User: What is the target, and where does the binder sit?

Reply: It is RimI, the ribosomal protein S18 acetylase, from Flavobacteriaceae. The site spans several strands and their neighboring loops. All structures and binding effects here are computed rather than measured, and may be mistaken.

User: Here is the target: MIKVKKILTEETYTIRFEVLRKDIPLPYKFNGDFEKETFHLGAFKNNQLIAVSSFMKVSNNNFYGDQFQLRGMATLESFQGLGAGKLMVDKAIEILKTQKIDYLWCNARVIAVDFYKKQGFKIAGELFDIKYVGSHYLMFNELK

And the starting minibinder, of 86 residues: KLSEEEKKKLEKEIKEFRKKVEKLLEEGKKEEAKNLTKNFAEYLFGGQNEYTNIVLDYFSEYVEEGQIKKFLDLAEDLFLDYVKKQ

Co-folded model of the target and the binder:
């Protein structure tokens, strides 16, 4: 079974690099990684870390209220399709609702839009293209 | 969509940004340089979006390791690429 728990910043680096940054000239260490409000989640299968995600208290002008940004969602290729991403998002939403956060938002790659829609996220605005990482939508989940 | 005149104005502003940030970094004023970088990125990109994240990630990676020229080159390249696509 897949278990999700908070992990340290440095525990995200290997999977971030392997999945998100291996073939592109972008950093795998993110601004805000060590901010007080930042937390990171890891998904574990048989005690092996297979997926990571990061949640930072960063505001987007499209939303009003307290907000977190999801960054660095990554699952090792051989473990994709097992629901690790869903479990991490579910855990994050649970944590953020306890903190009375109003919105969780992300810059979703087009290939991940359907995944985020299944997690209750909606598109805000139009498609935009980002050098090296491709086409994205701003997506958000309103946390009541 | 931006006109060619608007694009040229933004390209000039990008050059001015680079000069200001470079001077601050040479003077050891890293927090001021980071704030200027954040504010300019939000202005140019129209908010706190993934482009803004990328520029700030460049700052955190390369400025802290003393690679000021590398940060400036990468940030300017991203700013100019964004303006070109508008």
């Amino acid at each position: 079974m897949i278990k999700v728990k908070k992990i340290l910043t440095e525990e995200t680096y290997t999977i971030r690099f392997e999945v998100l940054r291996k073939d592109i000239p972008l950093p795998y260490k993110f601004n805000g990684d060590f901010e007080k409000e930042t937390f990171h989640l890891g998904a574990f299968k048989n005690n092996q870390l297979i997926a990571v995600s990061s949640f930072m208290k960063v505001s987007n002008n499209n939303f009003y209220g307290d907000q977190f940004q999801l960054r660095g969602m990554a699952t090792l290729e051989s473990f994709q399709g097992l629901g690790a991403g869903k479990l991490m998002v579910d855990k994050a939403i649970e944590i953020l609702k306890t903190q009375k956060i109003d919105y969780l938002w992300c810059n979703a790659r087009v290939i991940a839009v359907d995944f985020y829609k299944k997690q209750g996220f909606k598109i805000a605005g139009e498609l935009f293209d980002i050098k090296y990482v491709g086409s994205h939508y701003l997506m958000f989940n309103e946390l009541k | 969509k931006l006109s060619e005149e608007e694009k040229k104005k933004l390209e000039k502003e990008i050059k001015e940004f680079r000069k200001k940030v470079e001077k601050l970094l040479e003077e050891g004023k890293k927090e001021e340089a980071k704030n200027l970088t954040k504010n300019f990125a939000e202005y140019l990109f129209g908010g706190q979006n993934e482009y803004t994240n990328i520029v700030l990630d460049y700052f955190s990676e390369y400025v802290e390791e003393g690679q000021i020229k590398k940060f400036l080159d990468l940030a300017e390249d991203l700013f100019l690429d964004y303006v070109k696509k508008q």

With that as the reference, what does the binder swap pair p.Tyr58Phe + p.Glu61Met do?

Reply: Computed binding goes up, and this becomes the reference. Binder Phe58 keeps the tyrosine's contacts with target Leu26 and Pro27, while Met61 reaches beyond target Pro27 to Tyr28 and Lys29. More nonpolar coverage of this loop may help, though neither swap is tested alone.

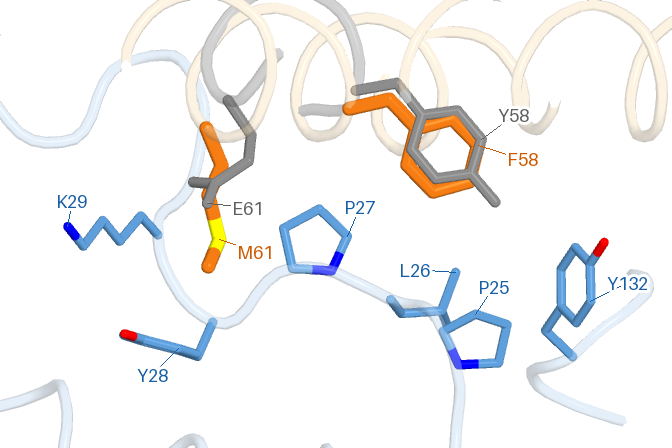
Swaps p.Tyr58Phe + p.Glu61Met by target Leu26 to Lys29, with old side chains gray, new ones orange and target residues blue. In every panel, a dashed line is a polar contact in that particular model; the text goes by what most predictions agree on, which may be fewer bonds.

User: What about p.Leu56Phe + p.Glu65Tyr + p.Lys85Ala?

Reply: The calculation strongly disfavors it and finds no reliable pose. In the reference, binder Leu56 rests on target Asn31, while Glu65 and Lys85 form salt bridges to target Lys29 and Asp129. Added bulk or lost charges could be responsible.

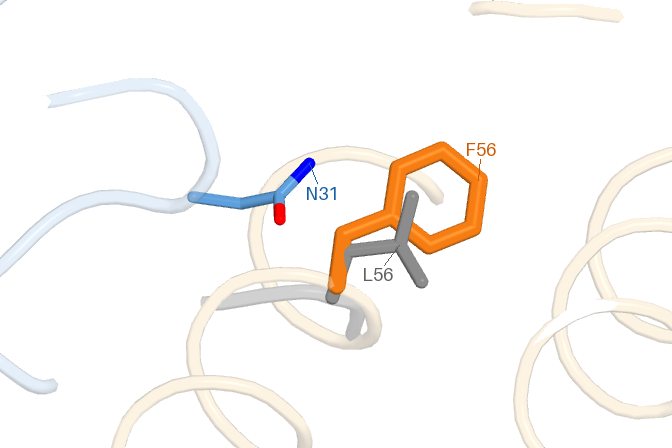
Swap p.Leu56Phe beside target Asn31.

User: And p.Asp57Trp + p.Leu74Phe?

Reply: Computed binding drops sharply, leaving the placement uncertain. Binder Asp57 normally lies against target Pro27 and Phe30, hydrogen-bonds to the Asn31 backbone and pairs with Arg71. Bulky, neutral tryptophan probably cannot substitute, although binder Leu74, on target Pro25, changes too.

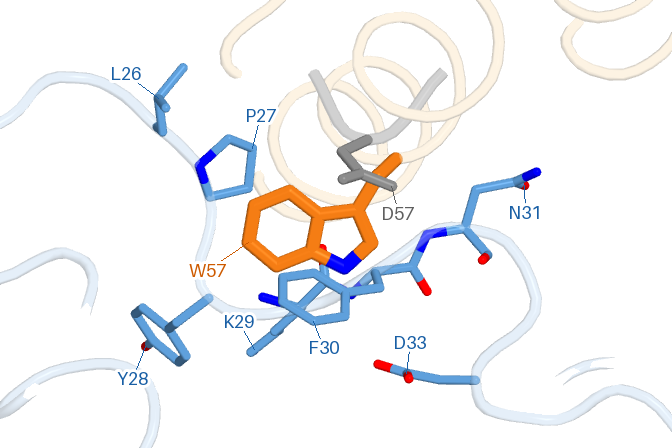
Swap p.Asp57Trp, overlaid on the earlier pose, near target Pro27, Phe30 and Asn31.

User: How does p.Tyr51Met + p.Leu78Asn fare?

Reply: It is disfavored by the calculation. Binder Met51 loses the tyrosine's hydrogen bond to the target Asp129 backbone and its packing against Ile130. Binder Asn78, like the leucine, only grazes target Lys131, and contacts with target Pro25 and Tyr132 disappear elsewhere.

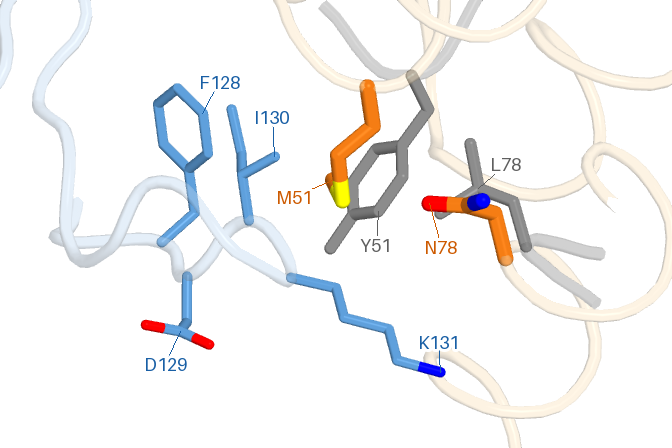
Swaps p.Tyr51Met + p.Leu78Asn by target Phe128 to Lys131.

User: What happens with p.Tyr51Leu + p.Met61Glu?

Reply: Computed binding is about level, so the reference stays. Binder Leu51 holds target Ile130 without the backbone bond, and Glu61 touches only target Pro27. New contacts elsewhere, including a salt bridge from binder Glu50 to target Arg71, may compensate.

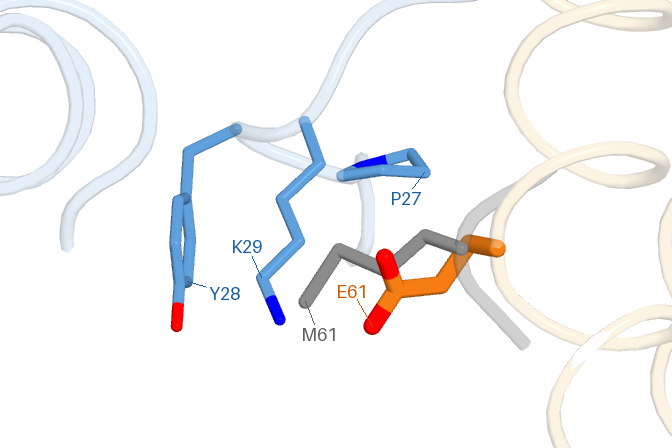
Swap p.Met61Glu near target Pro27, Tyr28 and Lys29.

User: And p.Gln48Phe + p.Asp77Tyr + p.Asp81Tyr?

Reply: Computed binding goes down, with no dependable pose. Binder Gln48 only brushes target Val58 and Ser59 in the reference, but both aspartates meet target Lys131. Removing negative charge around that lysine is a plausible cost.

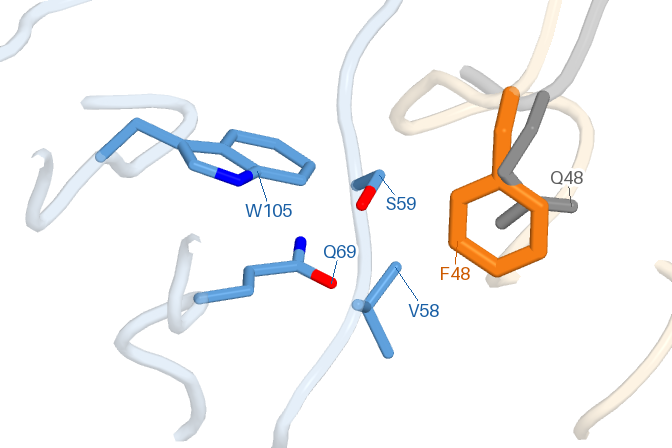
Swap p.Gln48Phe near target Val58, Ser59 and Trp105.

User: What does the round with p.Leu56His + p.Lys85Asp give?

Reply: The pair is disfavored by the calculation, and its position is unresolved. It replaces the leucine on target Asn31 and reverses the charge facing target Asp129, which could turn attraction into repulsion.

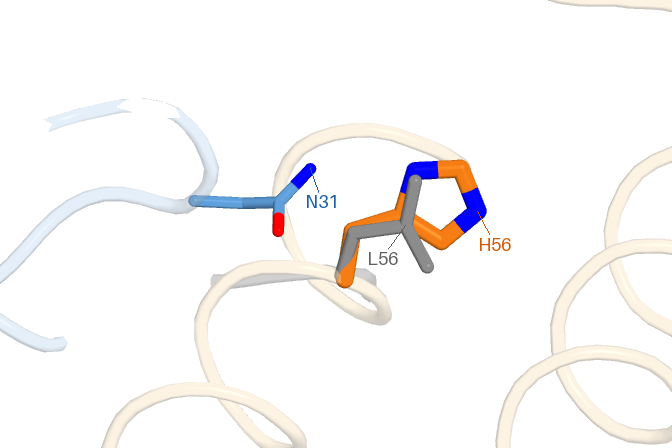
Swap p.Leu56His beside target Asn31.

User: How about p.Tyr51Leu + p.Leu74Arg + p.Lys85Arg?

Reply: Computed binding hardly moves, and the swaps are not kept. Binder Leu51 again covers target Ile130, while the arginines only skim target Pro25 and Lys131. The salt bridge to that lysine passes from binder Asp77 to Asp81.

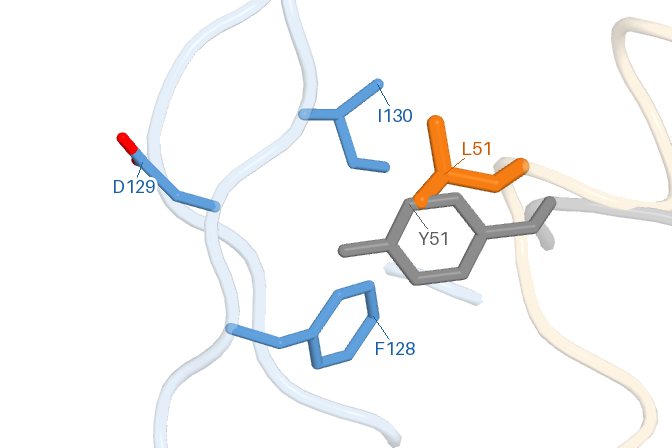
Swap p.Tyr51Leu by target Phe128, Asp129 and Ile130.

User: And p.Leu56Ser + p.Asp77Gly?

Reply: Computed binding falls, and no trustworthy pose emerges. Serine offers target Asn31 less surface than leucine. Glycine removes the carboxylate that engages target Lys131 and Tyr132, and may also loosen the binder's helix.

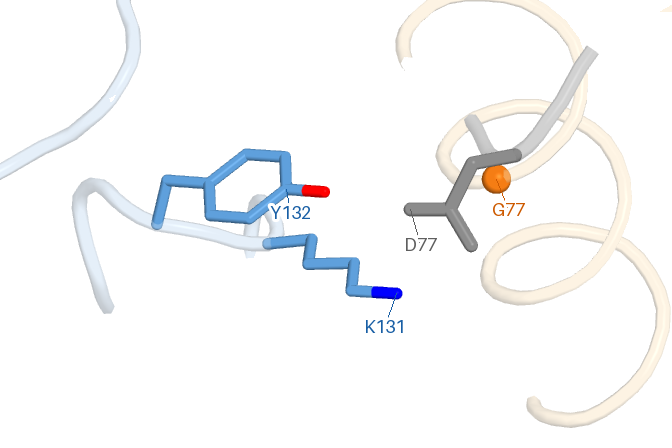
Swap p.Asp77Gly near target Lys131 and Tyr132.

User: What of p.Leu56Tyr + p.Asp57Tyr + p.Met61Leu?

Reply: The calculation heavily disfavors it and cannot place the binder reliably. All three original residues contact the target loop from Pro27 to Asn31. Again an aromatic ring replaces the aspartate paired with target Arg71, a likely but unisolated cause.

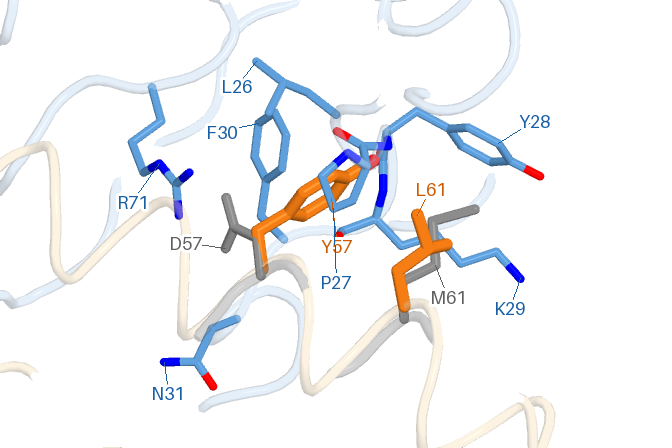
Swaps p.Asp57Tyr + p.Met61Leu, overlaid on the earlier pose, by target Leu26 to Asn31 and Arg71.

User: And p.Phe58Arg + p.Asp77Tyr?

Reply: Computed binding goes far down, without a settled pose. Arginine brings charge to the position facing nonpolar target Leu26 and Pro27, while tyrosine takes charge away from target Lys131. Both look like chemical mismatches.

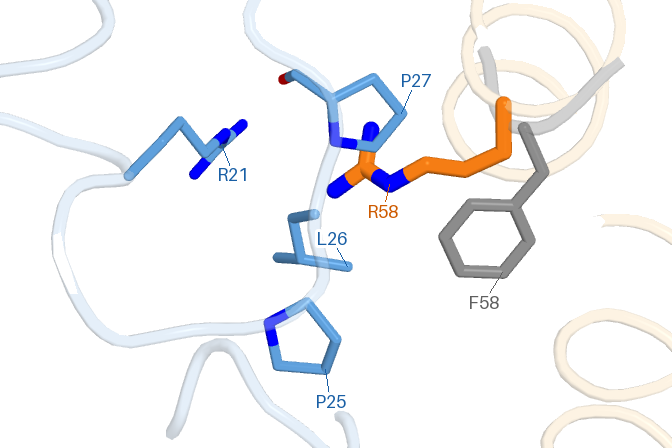
Swap p.Phe58Arg, overlaid on the earlier pose, near target Arg21, Leu26 and Pro27.

User: How does p.Ser60Val + p.Glu65Gly + p.Leu78Tyr fare?

Reply: It is favored by the calculation and becomes the reference. Binder Tyr78 lies against target Lys131 and Tyr132, where leucine scarcely reached the lysine. Binder Val60 keeps contact with target Asn31 without serine's hydrogen bond, and Gly65 gives up the bridge to target Lys29. The ring's broader packing, and a new bridge from binder Asp81 to target Lys131, may outweigh the losses.

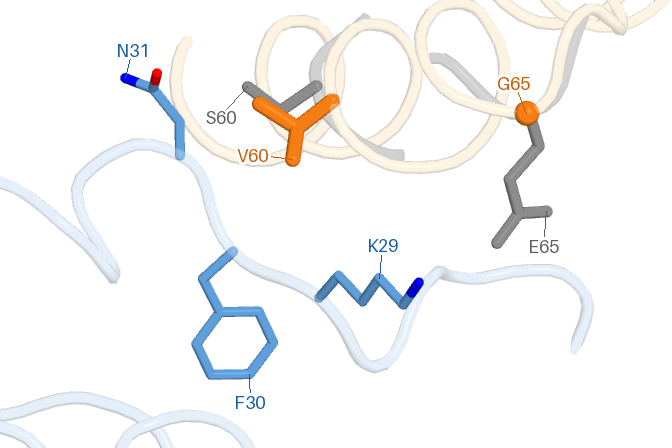
Swaps p.Ser60Val + p.Glu65Gly by target Lys29, Phe30 and Asn31.

User: What about p.Tyr51Arg + p.Ile54Val + p.Tyr78Arg?

Reply: Computed binding falls steeply. The arginines hydrogen-bond to the target backbone at Asp129 and Lys131 but lose the tyrosines' packing. Shorter binder Val54 hardly reaches target Leu26, and binder Asp81 lets go of target Lys131. Hydrogen bonds apparently cannot make up for all this.

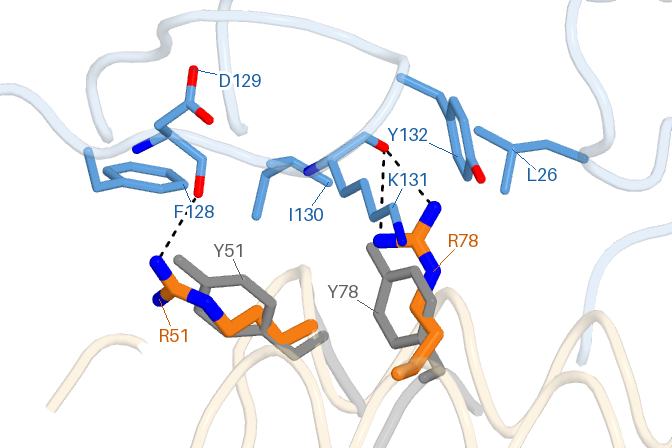
Swaps p.Tyr78Arg + p.Tyr51Arg near target Phe128 to Tyr132.

User: And p.Lys34Ile + p.Glu50Gln + p.Leu56Ala?

Reply: This round is strongly disfavored by the calculation. Binder Ile34 loses lysine's hydrogen bond to target Asn31, though Ala56 still touches that residue. Binder Gln50 rests on target Phe128 and Ile130 without glutamate's bond to Asn107. The missing polar links may explain the drop.

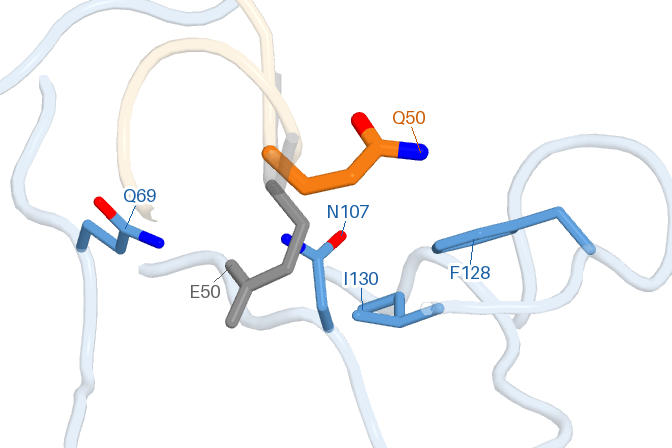
Swap p.Glu50Gln by target Asn107, Phe128 and Ile130.

User: What does p.Lys34Phe + p.Tyr51Leu + p.Val60Asn do?

Reply: Computed binding goes down a long way, and the pose is uncertain. Binder Leu51 is tolerated in earlier rounds, so suspicion falls on replacing binder Lys34 and Val60, both partners of target Asn31.

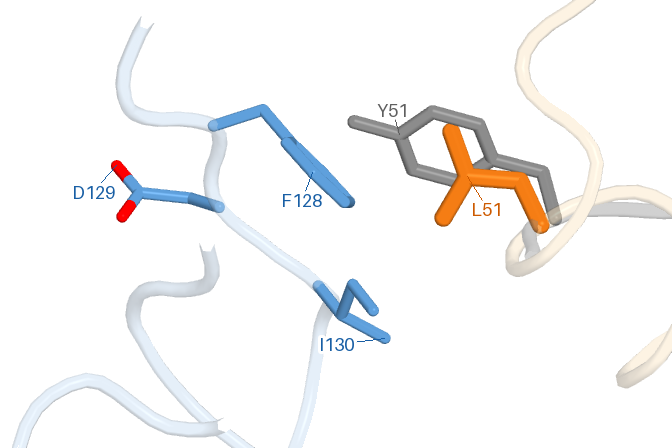
Swap p.Tyr51Leu beside target Phe128 to Ile130.

User: And p.Tyr51Asn + p.Lys84Glu?

Reply: The calculation favors it, so both swaps enter the reference. Binder Asn51 loses the bond to target Asp129 and only grazes Ile130, while binder position 84 has no lasting target contact before or after. The contacts do not explain this gain.

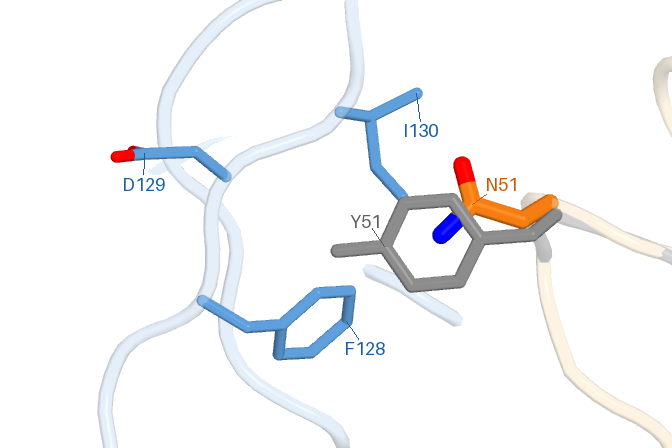
Swap p.Tyr51Asn near target Phe128, Asp129 and Ile130.

User: How about p.Glu50Lys + p.Tyr78Glu?

Reply: Computed binding plunges, with no reliable placement. Lysine cannot accept a hydrogen bond from target Asn107 as glutamate can, and target Arg71 may repel it. Binder Glu78 also lacks the ring that covers target Lys131 and Tyr132.

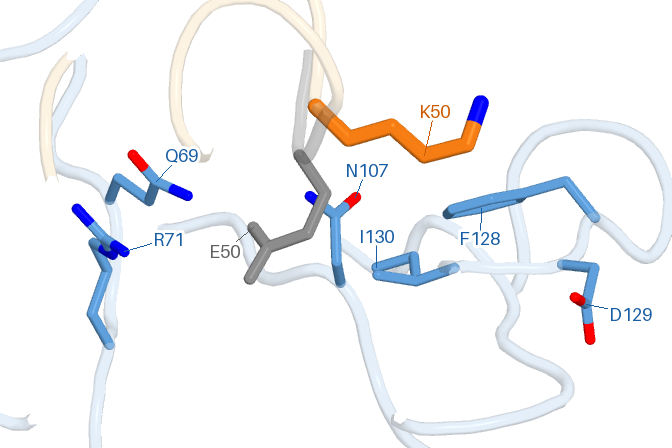
Swap p.Glu50Lys by target Arg71, Asn107 and Ile130.

User: And p.Phe58Ile + p.Val60His?

Reply: Computed binding is essentially unchanged, so the reference stands. Binder His60 extends from target Asn31 to Lys29, Phe30 and Phe34, but binder Ile58 keeps only target Pro27, and binder Tyr78 leaves target Tyr132. Gains and losses may cancel.

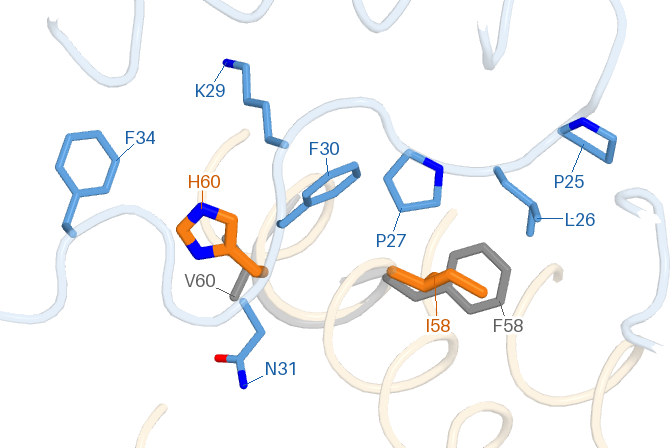
Swaps p.Val60His + p.Phe58Ile near target Leu26, Pro27, Asn31 and Phe34.

User: What happens with p.Glu31Asp + p.Asn49Gln + p.Ala75Ser?

Reply: Computed binding rises, and all three are kept. Binder Asn49 has no stable target contact, whereas the longer Gln49 hydrogen-bonds to target Asn60 and the Ser59 backbone and leans on Trp105. That reach is the likeliest explanation, since binder positions 31 and 75 stay off the target, but it is not tested alone.

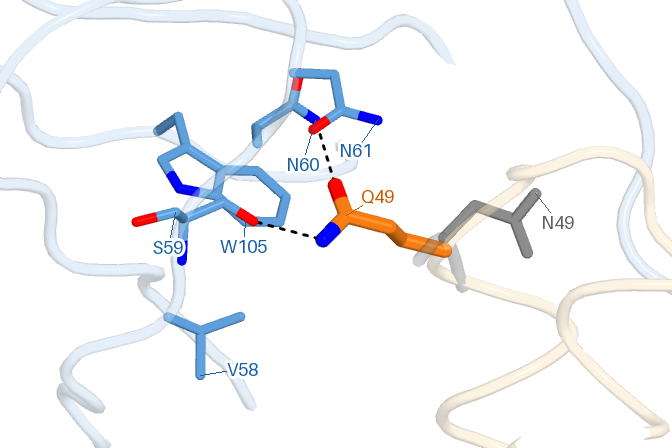
Swap p.Asn49Gln by target Ser59, Asn60 and Trp105.

User: Which design is best overall?

Reply: That latest reference, with computed binding far above the start. It carries p.Glu31Asp + p.Asn49Gln + p.Tyr51Asn + p.Tyr58Phe + p.Ser60Val + p.Glu61Met + p.Glu65Gly + p.Ala75Ser + p.Leu78Tyr + p.Lys84Glu, and its interface is confidently predicted.

Its sequence is: KLSEEEKKKLEKEIKEFRKKVEKLLEEGKKDEAKNLTKNFAEYLFGGQQENTNIVLDFFVMYVEGGQIKKFLDLSEDYFLDYVEKQ

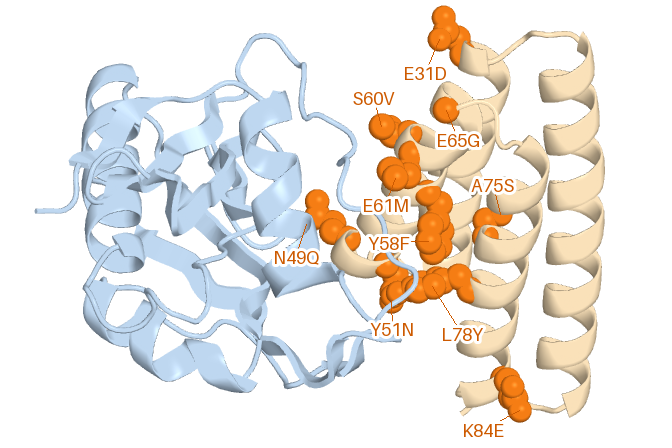
The final complex, with the target pale blue, the binder pale orange and side chains that differ from the start as orange spheres.

User: What does this target want from a binder?

Reply: The predictions favor a third helix that combines polar anchors with nonpolar packing. Binder Asp57 supplies a small acid for target Arg71 and the Asn31 backbone, Glu50 bonds to target Asn107, and Gln49 extends an amide to target Ser59 and Asn60. Nonpolar binder Ile54, Leu56, Phe58, Val60 and Met61 cover the target loop from Leu26 to Asn31. From the other helices, binder Lys34 bonds to target Asn31, while aromatic Tyr78 and acidic Asp77 and Asp81 surround target Lys131.

The predictions disfavor designs with aromatics at binder position 57, positive charge at 50, 58 or 78, or replacements of binder Lys34, Leu56 or Asp77. Binder position 51 is more forgiving and need not keep its bond to the target backbone. Because every round combines swaps, each preference remains an inference.